# Side-chain swaps in an antibody Fv against an ArsR family regulator

The target was a bacterial ArsR family transcriptional regulator.

Target sequence: MPTMLPLLGQDACGLELARPAIEADAAEALALRVKALADPTRLRLLSIVAAAEAGEACVCDLTEPVGLSQPTVSHHLRVLTDAGFLERTKRGTWAYYRLVDGSLDALTARIAAI

Starting Fv, with heavy chain (HC) and light chain (LC) each numbered sequentially: VH: QVQLQESGPGLVKPSETLSLTCTVSGFSISGQNWHWVRQAPGKGLEWLGVIDDDGFTYYNTPFTSRLTISVDTSKNQFSLKLSSVTAADTAVYYCARLNFSKGVHWGQGTLVTVSS VL: EIVLTQSPDFQSVTPKEKVTITCRASQSVSTSLHWYQQKPDQSPKLLIKHASTLLSGIPSRFSGSGSGTDFTLTINSLEAEDAATYYCQQSRRLPWTFGQGTKLEIK

Predicted structure:
């Protein structure tokens, strides 16, 4: 019984990669960080904190610029902090937030390297 | 207290791979960012790269093709490999934790000489 | 890449005098600028973080100021043990970078 030769590469189901693709666990970690930025309020809060002349912002100063209640702003800041974009420091009764140095650069590089 | 200690061969031949390990004690390596910095004799400090808590690396531009940083959580260690070395790679190599909010710690440094 | 330029490269200083070292960034680093002291055959020692925050255990004669692109490390009343090389380092943008260093010697 004659054996059919495989067709040339266009018809074969063999995928060849020029470089390694992102692995599943790395893709999950990247997606969680990207999801934290996929919100207009969180982008505005990040921008305000990053632009602050003192290098940080108190939660008390963030409510007016975004027009939201303090509990709502605090929720968004927690999402950004849990994703590694902000750091929280408590001073007395108030929380201060600072951009995690290099976090946006690292994310941009990871996205670009897909 | 947190301590970092570099280890590896002090002499490497040109064109070979420089390999160093940083052993971390008093602190878990997981969930942290880990850095390598070097200093050529009589010269300034040069940042080489970082590995983050999910294994992503960022290397300084001159090293993107030659540098590999990796983590071994089971040994509480992270490592540096620099391929195709020349005399210009002779330096004291430091491992470091550079978290300016939570704590900054440097290894004591290890001299690596690239010579035939 | 953000270039940090320190001034001066070298300074010979009489004890008890005030010393000022500057660091200029090629683009804004906000307050993500840190100062290290390094003595011969030692690892760098962090003196000041976030431009102006003095680390615990560092003498109060050390201070830092600045934001954006222009930063200053000040040593009020220099002591003999302050003879060292000083580096600024920015952490705002990857890759992280150091200044070229300022060497202080005692006259």

All structures here were predicted, and every verdict on binding was computed from them rather than measured.

## Step 1: HC 101 and LC 30

Swapping S to G at HC position 101 and S to D at LC position 30 gave a design that ranked worse than the start, which remained the baseline. Glycine lacked the hydroxyl that had hydrogen-bonded to target E87. The aspartate, like the serine before it, only grazed the target, and LC R92 lost its hydrogen bond to the backbone of target A50. Either loss could have mattered.

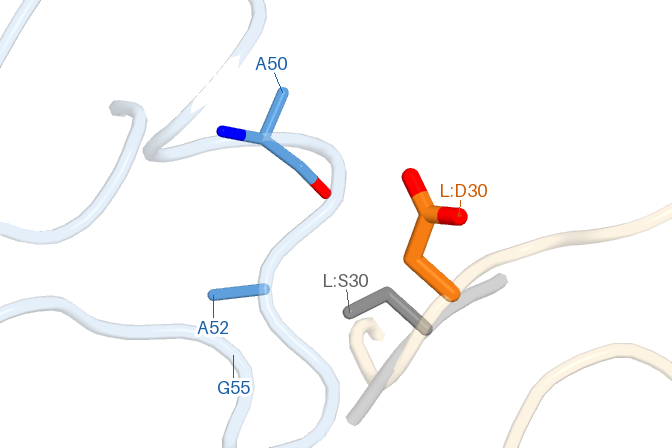
S to D at LC 30 near target A50, A52 and G55, with the old side chain gray, the new one orange and target residues blue. Throughout, dashed lines are the polar contacts of just the one model drawn; the description keeps to bonds found in a majority of the models.

## Step 2: HC 101 and LC 31

With S to K at HC position 101 and T to H at LC position 31, the Fv was predicted to bind far more weakly. In the baseline, HC S101 had hydrogen-bonded to target E87 and LC T31 to target R98. The variant could not be placed reliably, so what the larger side chains did was unclear.

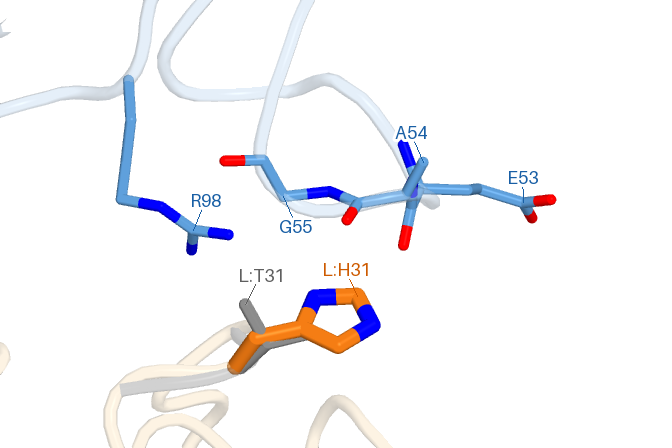
T to H at LC 31, beside target E53, A54, G55 and R98.

## Step 3: HC 56 and LC 91

F to E at HC position 56, paired with S to N at LC position 91, underperformed badly in silico. HC F56 had rested against target A106, A109 and R110, while LC S91 had hydrogen-bonded to target D101. No trustworthy pose emerged. A carboxylate plausibly suited the alanine-rich helix poorly, though the asparagine may have contributed.

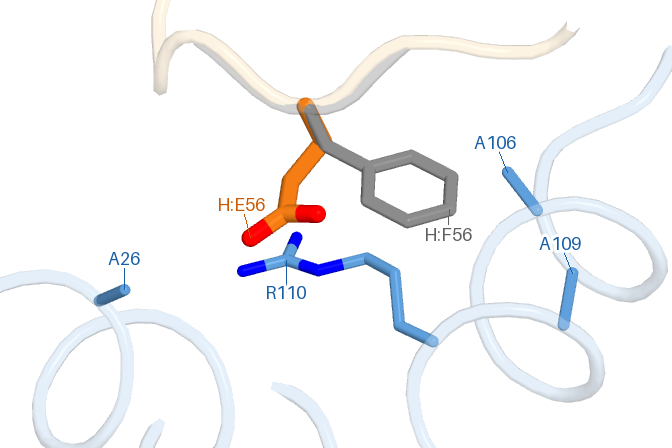
F to E at HC 56, overlaid on the baseline pose near target A106, A109 and R110.

## Step 4: HC 101 and LC 93

The next pair, S to R at HC position 101 and R to E at LC position 93, ranked far worse. The original residues had supplied a hydrogen bond to target E87 and a salt bridge to target D105, respectively. Reversing the charge beside that aspartate might have caused repulsion, but the new complex was too uncertain to tell.

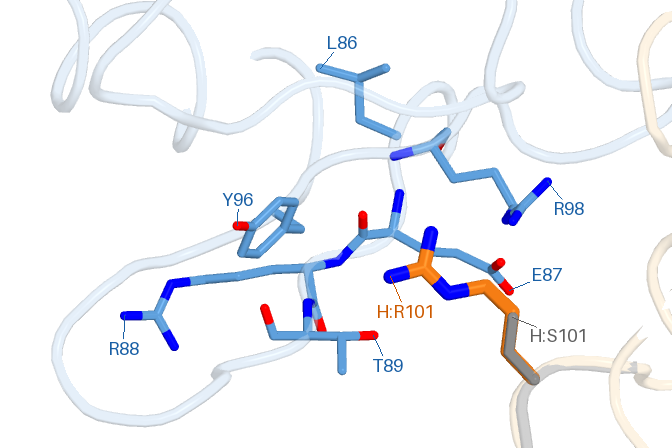
S to R at HC 101, superposed on the baseline pose near target E87, R88 and R98.

## Step 5: LC 50

A single swap, H to S at LC position 50, was predicted to weaken binding greatly. The histidine had lain against target R98, and without it the Fv found no convincing orientation. Serine was probably too small to replace the ring's packing.

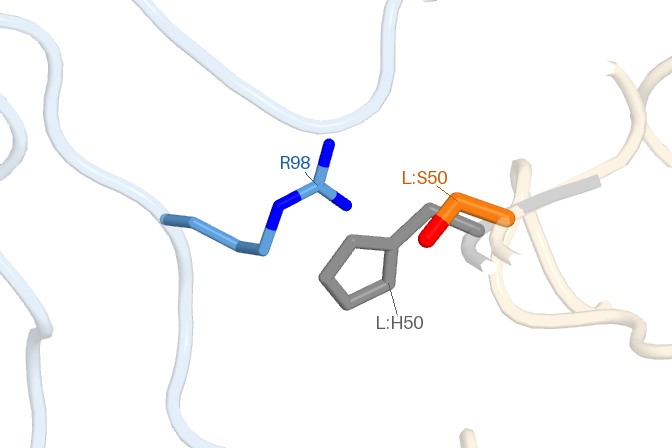
H to S at LC 50, next to target R98.

## Step 6: LC 32 and LC 50

Combining S to E at LC position 32 with H to L at LC position 50 also ranked far worse. LC S32 had hydrogen-bonded to target D101, and LC H50 had contacted target R98. With no dependable pose, two acids facing each other and the loss of the histidine ring were both only plausible causes.

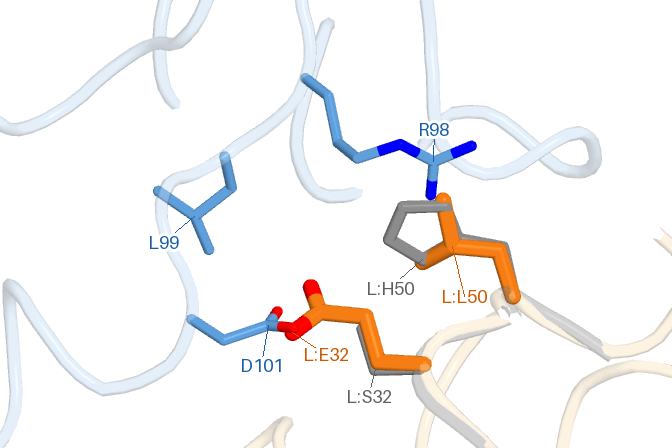
S to E at LC 32 and H to L at LC 50, laid onto the baseline pose by target R98, L99 and D101.

## Step 7: HC 52

D to F at HC position 52 outperformed the starting design in silico and became the new baseline. The aspartate had formed salt bridges with target R33 and R110, whereas the phenylalanine packed against target A106. Covering that small nonpolar side chain was apparently worth more than the ion pairs, perhaps because neighbouring HC aspartates could still engage both arginines.

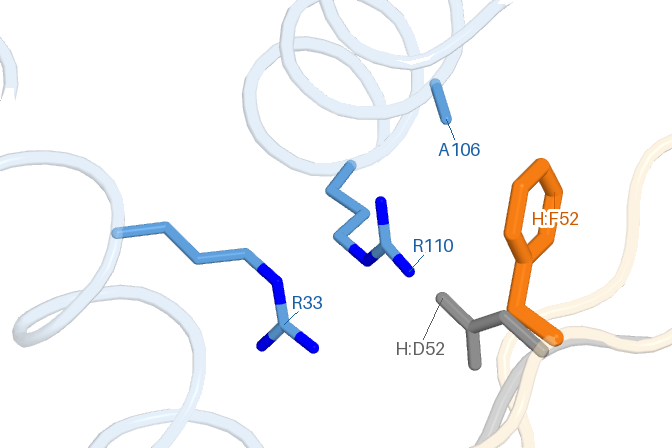
D to F at HC 52, with target R33, A106 and R110.

## Step 8: HC 32

Changing Q to N at HC position 32 left the ranking essentially unchanged, and the swap was not kept. Neither amide made a lasting contact with the target. HC D53 lost its salt bridge to target R33 at no evident cost, suggesting that this pairing contributed little.

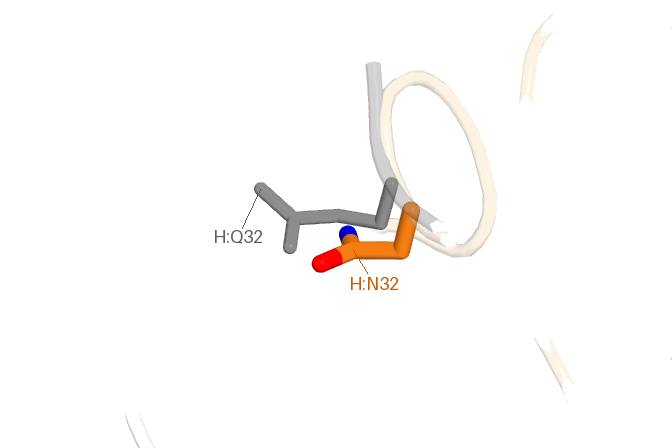
Q to N at HC 32, with no target residue close enough to draw.

## Step 9: LC 30 and LC 94

A design carrying S to N at LC position 30 and L to W at LC position 94 was predicted to bind more tightly, and both swaps entered the baseline. Where serine had merely brushed a target loop, asparagine hydrogen-bonded to the backbone of target A52. Tryptophan kept leucine's backbone hydrogen bond to target D105 and its packing against D105 and A106, though not G102.

The gain could not be assigned to either swap alone. It came even though HC D53 and D54 lost their bridges to target R33 and HC Y58 lost its contact with target A109.

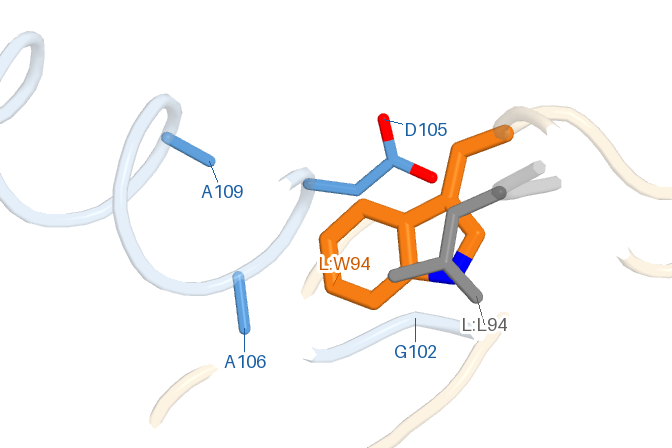
L to W at LC 94, against target G102, D105, A106 and A109.

## Step 10: LC 32 and LC 91

Swapping S to T at both LC positions 32 and 91 ranked about level with the baseline, which was retained. LC T32 traded serine's hydrogen bond to target D101 for packing, while LC T91 kept both kinds of contact. LC H34 and H50 gained hydrogen bonds to the same aspartate, so the network seemed to rearrange without net benefit.

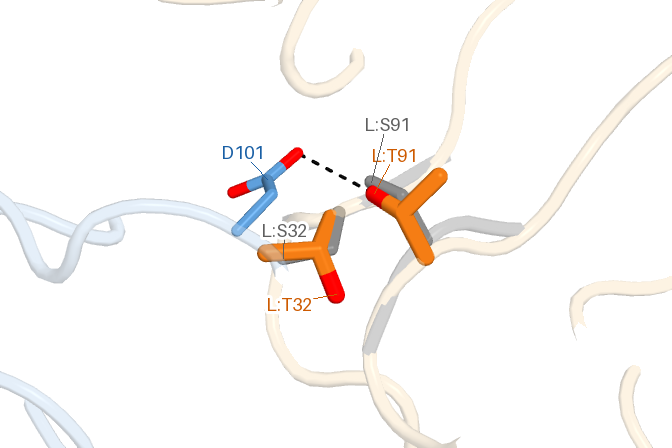
S to T at LC 32 and LC 91, around target D101.

## Step 11: LC 94

W to Y at LC position 94 underperformed in silico. Tyrosine preserved the backbone hydrogen bond and packing at target D105 but leaned on target G102 instead of A106, and LC W96 lost its contact with target D101. Restored contacts from HC Y58 to target A109 and from LC R93 to target D105 did not compensate. The broader indole may have fitted this helix better.

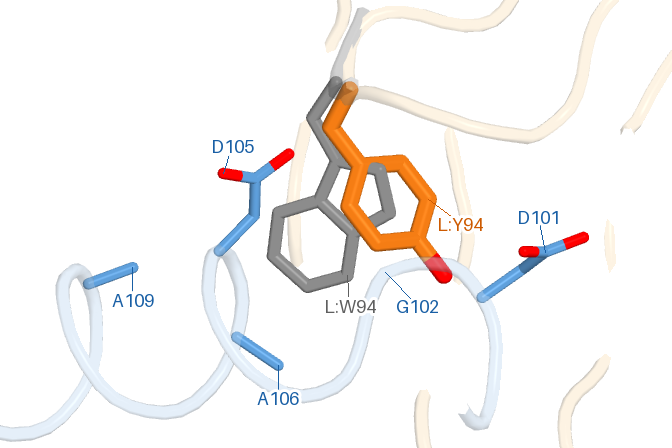
W to Y at LC 94, near target D101, G102, D105 and A106.

## Step 12: HC 101 and HC 102

Predicted binding hardly moved with S to K at HC position 101 and K to V at HC position 102, and neither was carried forward. The new lysine lay against target E87, as serine did in this baseline, and HC 102 made no stable contact either way. This tolerance cast suspicion on LC H31 in step 2, although the background and partner swap differed.

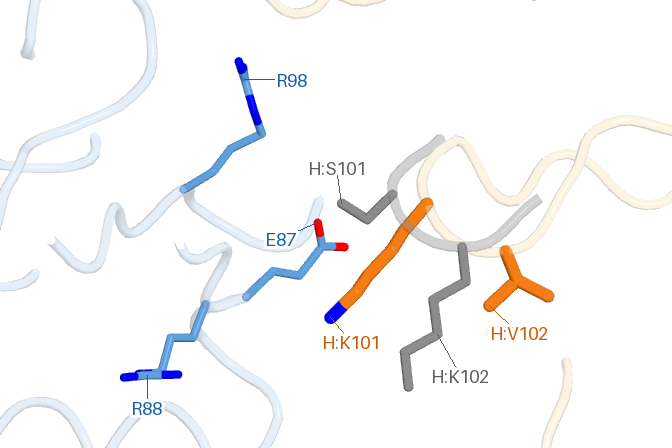
S to K at HC 101 and K to V at HC 102, with target E87, R88 and R98.

## Step 13: HC 54

After swapping D to W at HC position 54, the design ranked far worse. Tryptophan exchanged a salt bridge to target R110 for packing against target R33, A106, L107 and R110. Meanwhile LC W94 lost its backbone hydrogen bond to target D105 and its contact with A106, and LC T31 came away from target G55. The added bulk may have shifted the Fv at the light chain's expense.

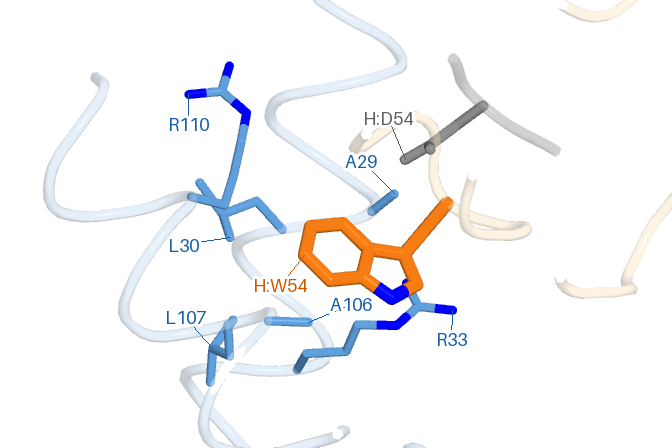
D to W at HC 54, with the old binder laid onto the new pose near target R33, A106, L107 and R110.

## Step 14: LC 91 and LC 96

Together, S to T at LC position 91 and W to L at LC position 96 outperformed the baseline in silico, and both were adopted. Threonine retained serine's hydrogen bond and packing with target D101. Leucine gave up tryptophan's contact with that residue, while HC Y58 regained target A109.

Since LC T91 had brought no gain in step 10, relief of crowding at LC 96 was a possible explanation, but neither swap was tested alone.

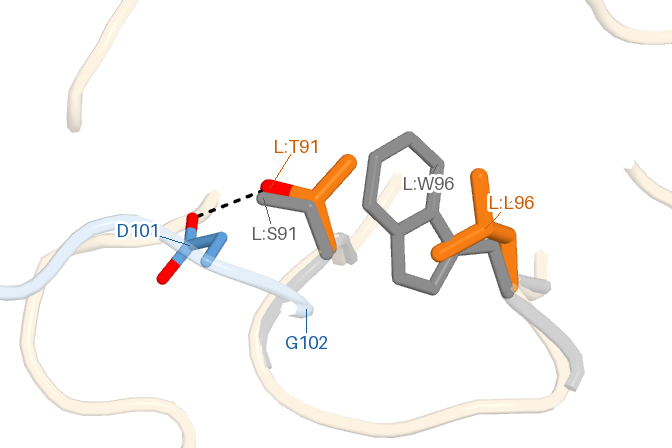
S to T at LC 91 and W to L at LC 96, beside target D101 and G102.

## Step 15: HC 56

With F to L at HC position 56, the Fv was predicted to bind more weakly. Leucine still touched target A109 and R110 and added A106, but HC Y58 lost its hold on target A109. The flat phenyl ring may have supported the neighbouring tyrosine's packing better than a branched side chain did.

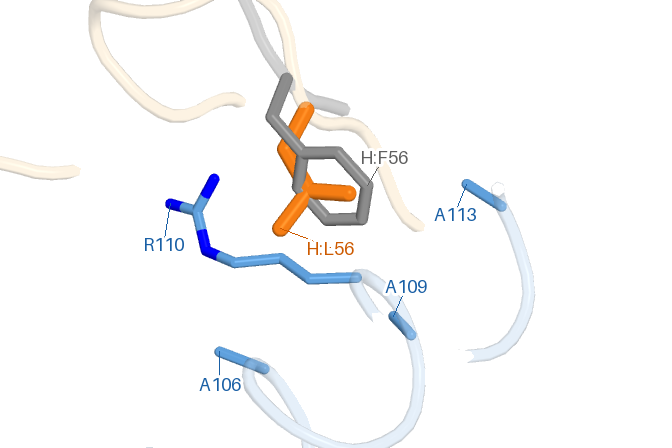
F to L at HC 56, along target A106, A109, R110 and A113.

## Step 16: HC 56 and LC 92

F to W at HC position 56 plus R to L at LC position 92 underperformed by a wide margin in silico. Tryptophan added target A106 to phenylalanine's contacts. Leucine only skimmed the surface, losing arginine's hydrogen bond to the backbone of target A50, and the bond from LC N30 to target A52 went too. Losing both backbone anchors was a likely cause, though the larger ring could have shared the blame.

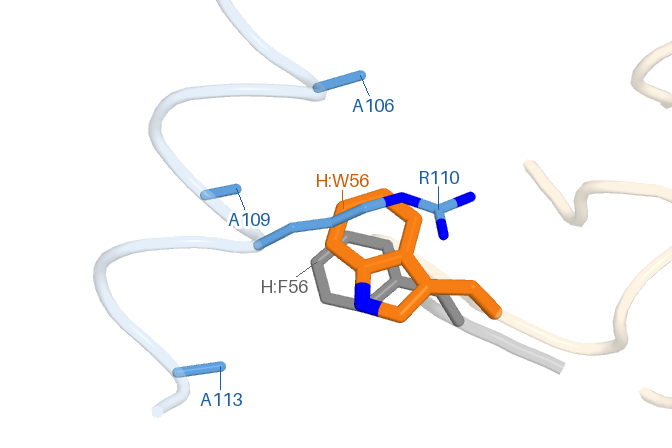
F to W at HC 56, facing target A106, A109, R110 and A113.

## Step 17: HC 58 and LC 91

Pairing Y to W at HC position 58 with T to Q at LC position 91 ranked far worse than the baseline. Tryptophan scarcely reached target A109, where tyrosine had packed. Glutamine stayed against target D101 but lacked threonine's hydrogen bond. Each larger residue gave up an interaction, and their effects could not be separated.

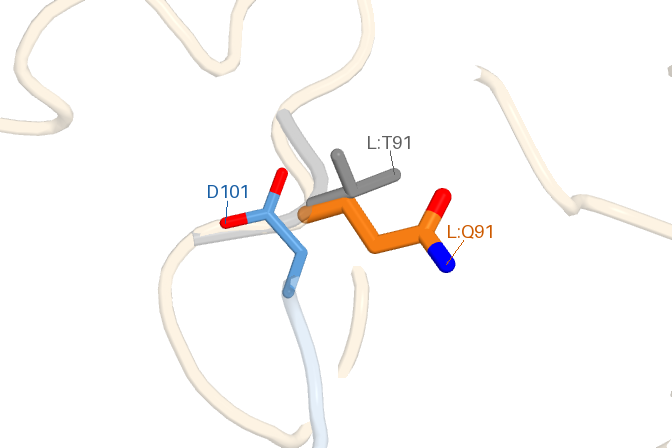
T to Q at LC 91, next to target D101.

## The best design and what the target wants

The step 14 design finished best and ranked far better than the start, with a confidently predicted interface. It carried D to F at HC 52, along with S to N at LC 30, S to T at LC 91, L to W at LC 94 and W to L at LC 96.

Final sequences: VH: QVQLQESGPGLVKPSETLSLTCTVSGFSISGQNWHWVRQAPGKGLEWLGVIFDDGFTYYNTPFTSRLTISVDTSKNQFSLKLSSVTAADTAVYYCARLNFSKGVHWGQGTLVTVSS VL: EIVLTQSPDFQSVTPKEKVTITCRASQSVNTSLHWYQQKPDQSPKLLIKHASTLLSGIPSRFSGSGSGTDFTLTINSLEAEDAATYYCQQTRRWPLTFGQGTKLEIK

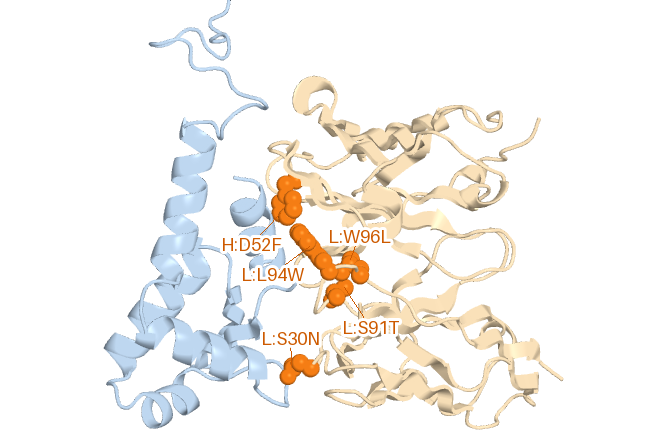
The final complex, with the target pale blue, the binder pale orange and side chains that differ from the start as orange spheres.

Along the target helix bearing D105, A106, A109 and R110, the predictions favored aromatic cover from HC F52, F56 and Y58 and LC W94, with an acid at HC 54 to pair with target R110. Salt bridges to target R33 appeared dispensable.

Around target D101 they favored small hydroxyl side chains at LC 32 and 91, and at target R98 a hydrogen bond from LC T31 and the ring of LC H50. Polar donors at LC R92, N30 and S67 held the backbone of target A50, A52 and E53, respectively. HC 101 seemed to need a side chain that reached target E87.

The predictions argued against tryptophan at HC 54, leucine at HC 56, serine at LC 50 and tyrosine at LC 94. Less directly, paired swaps cautioned against new acids at the interface, amides at LC 91 and removing LC R92. Extra packing was not favored where it came at the cost of the light chain's hydrogen bonds.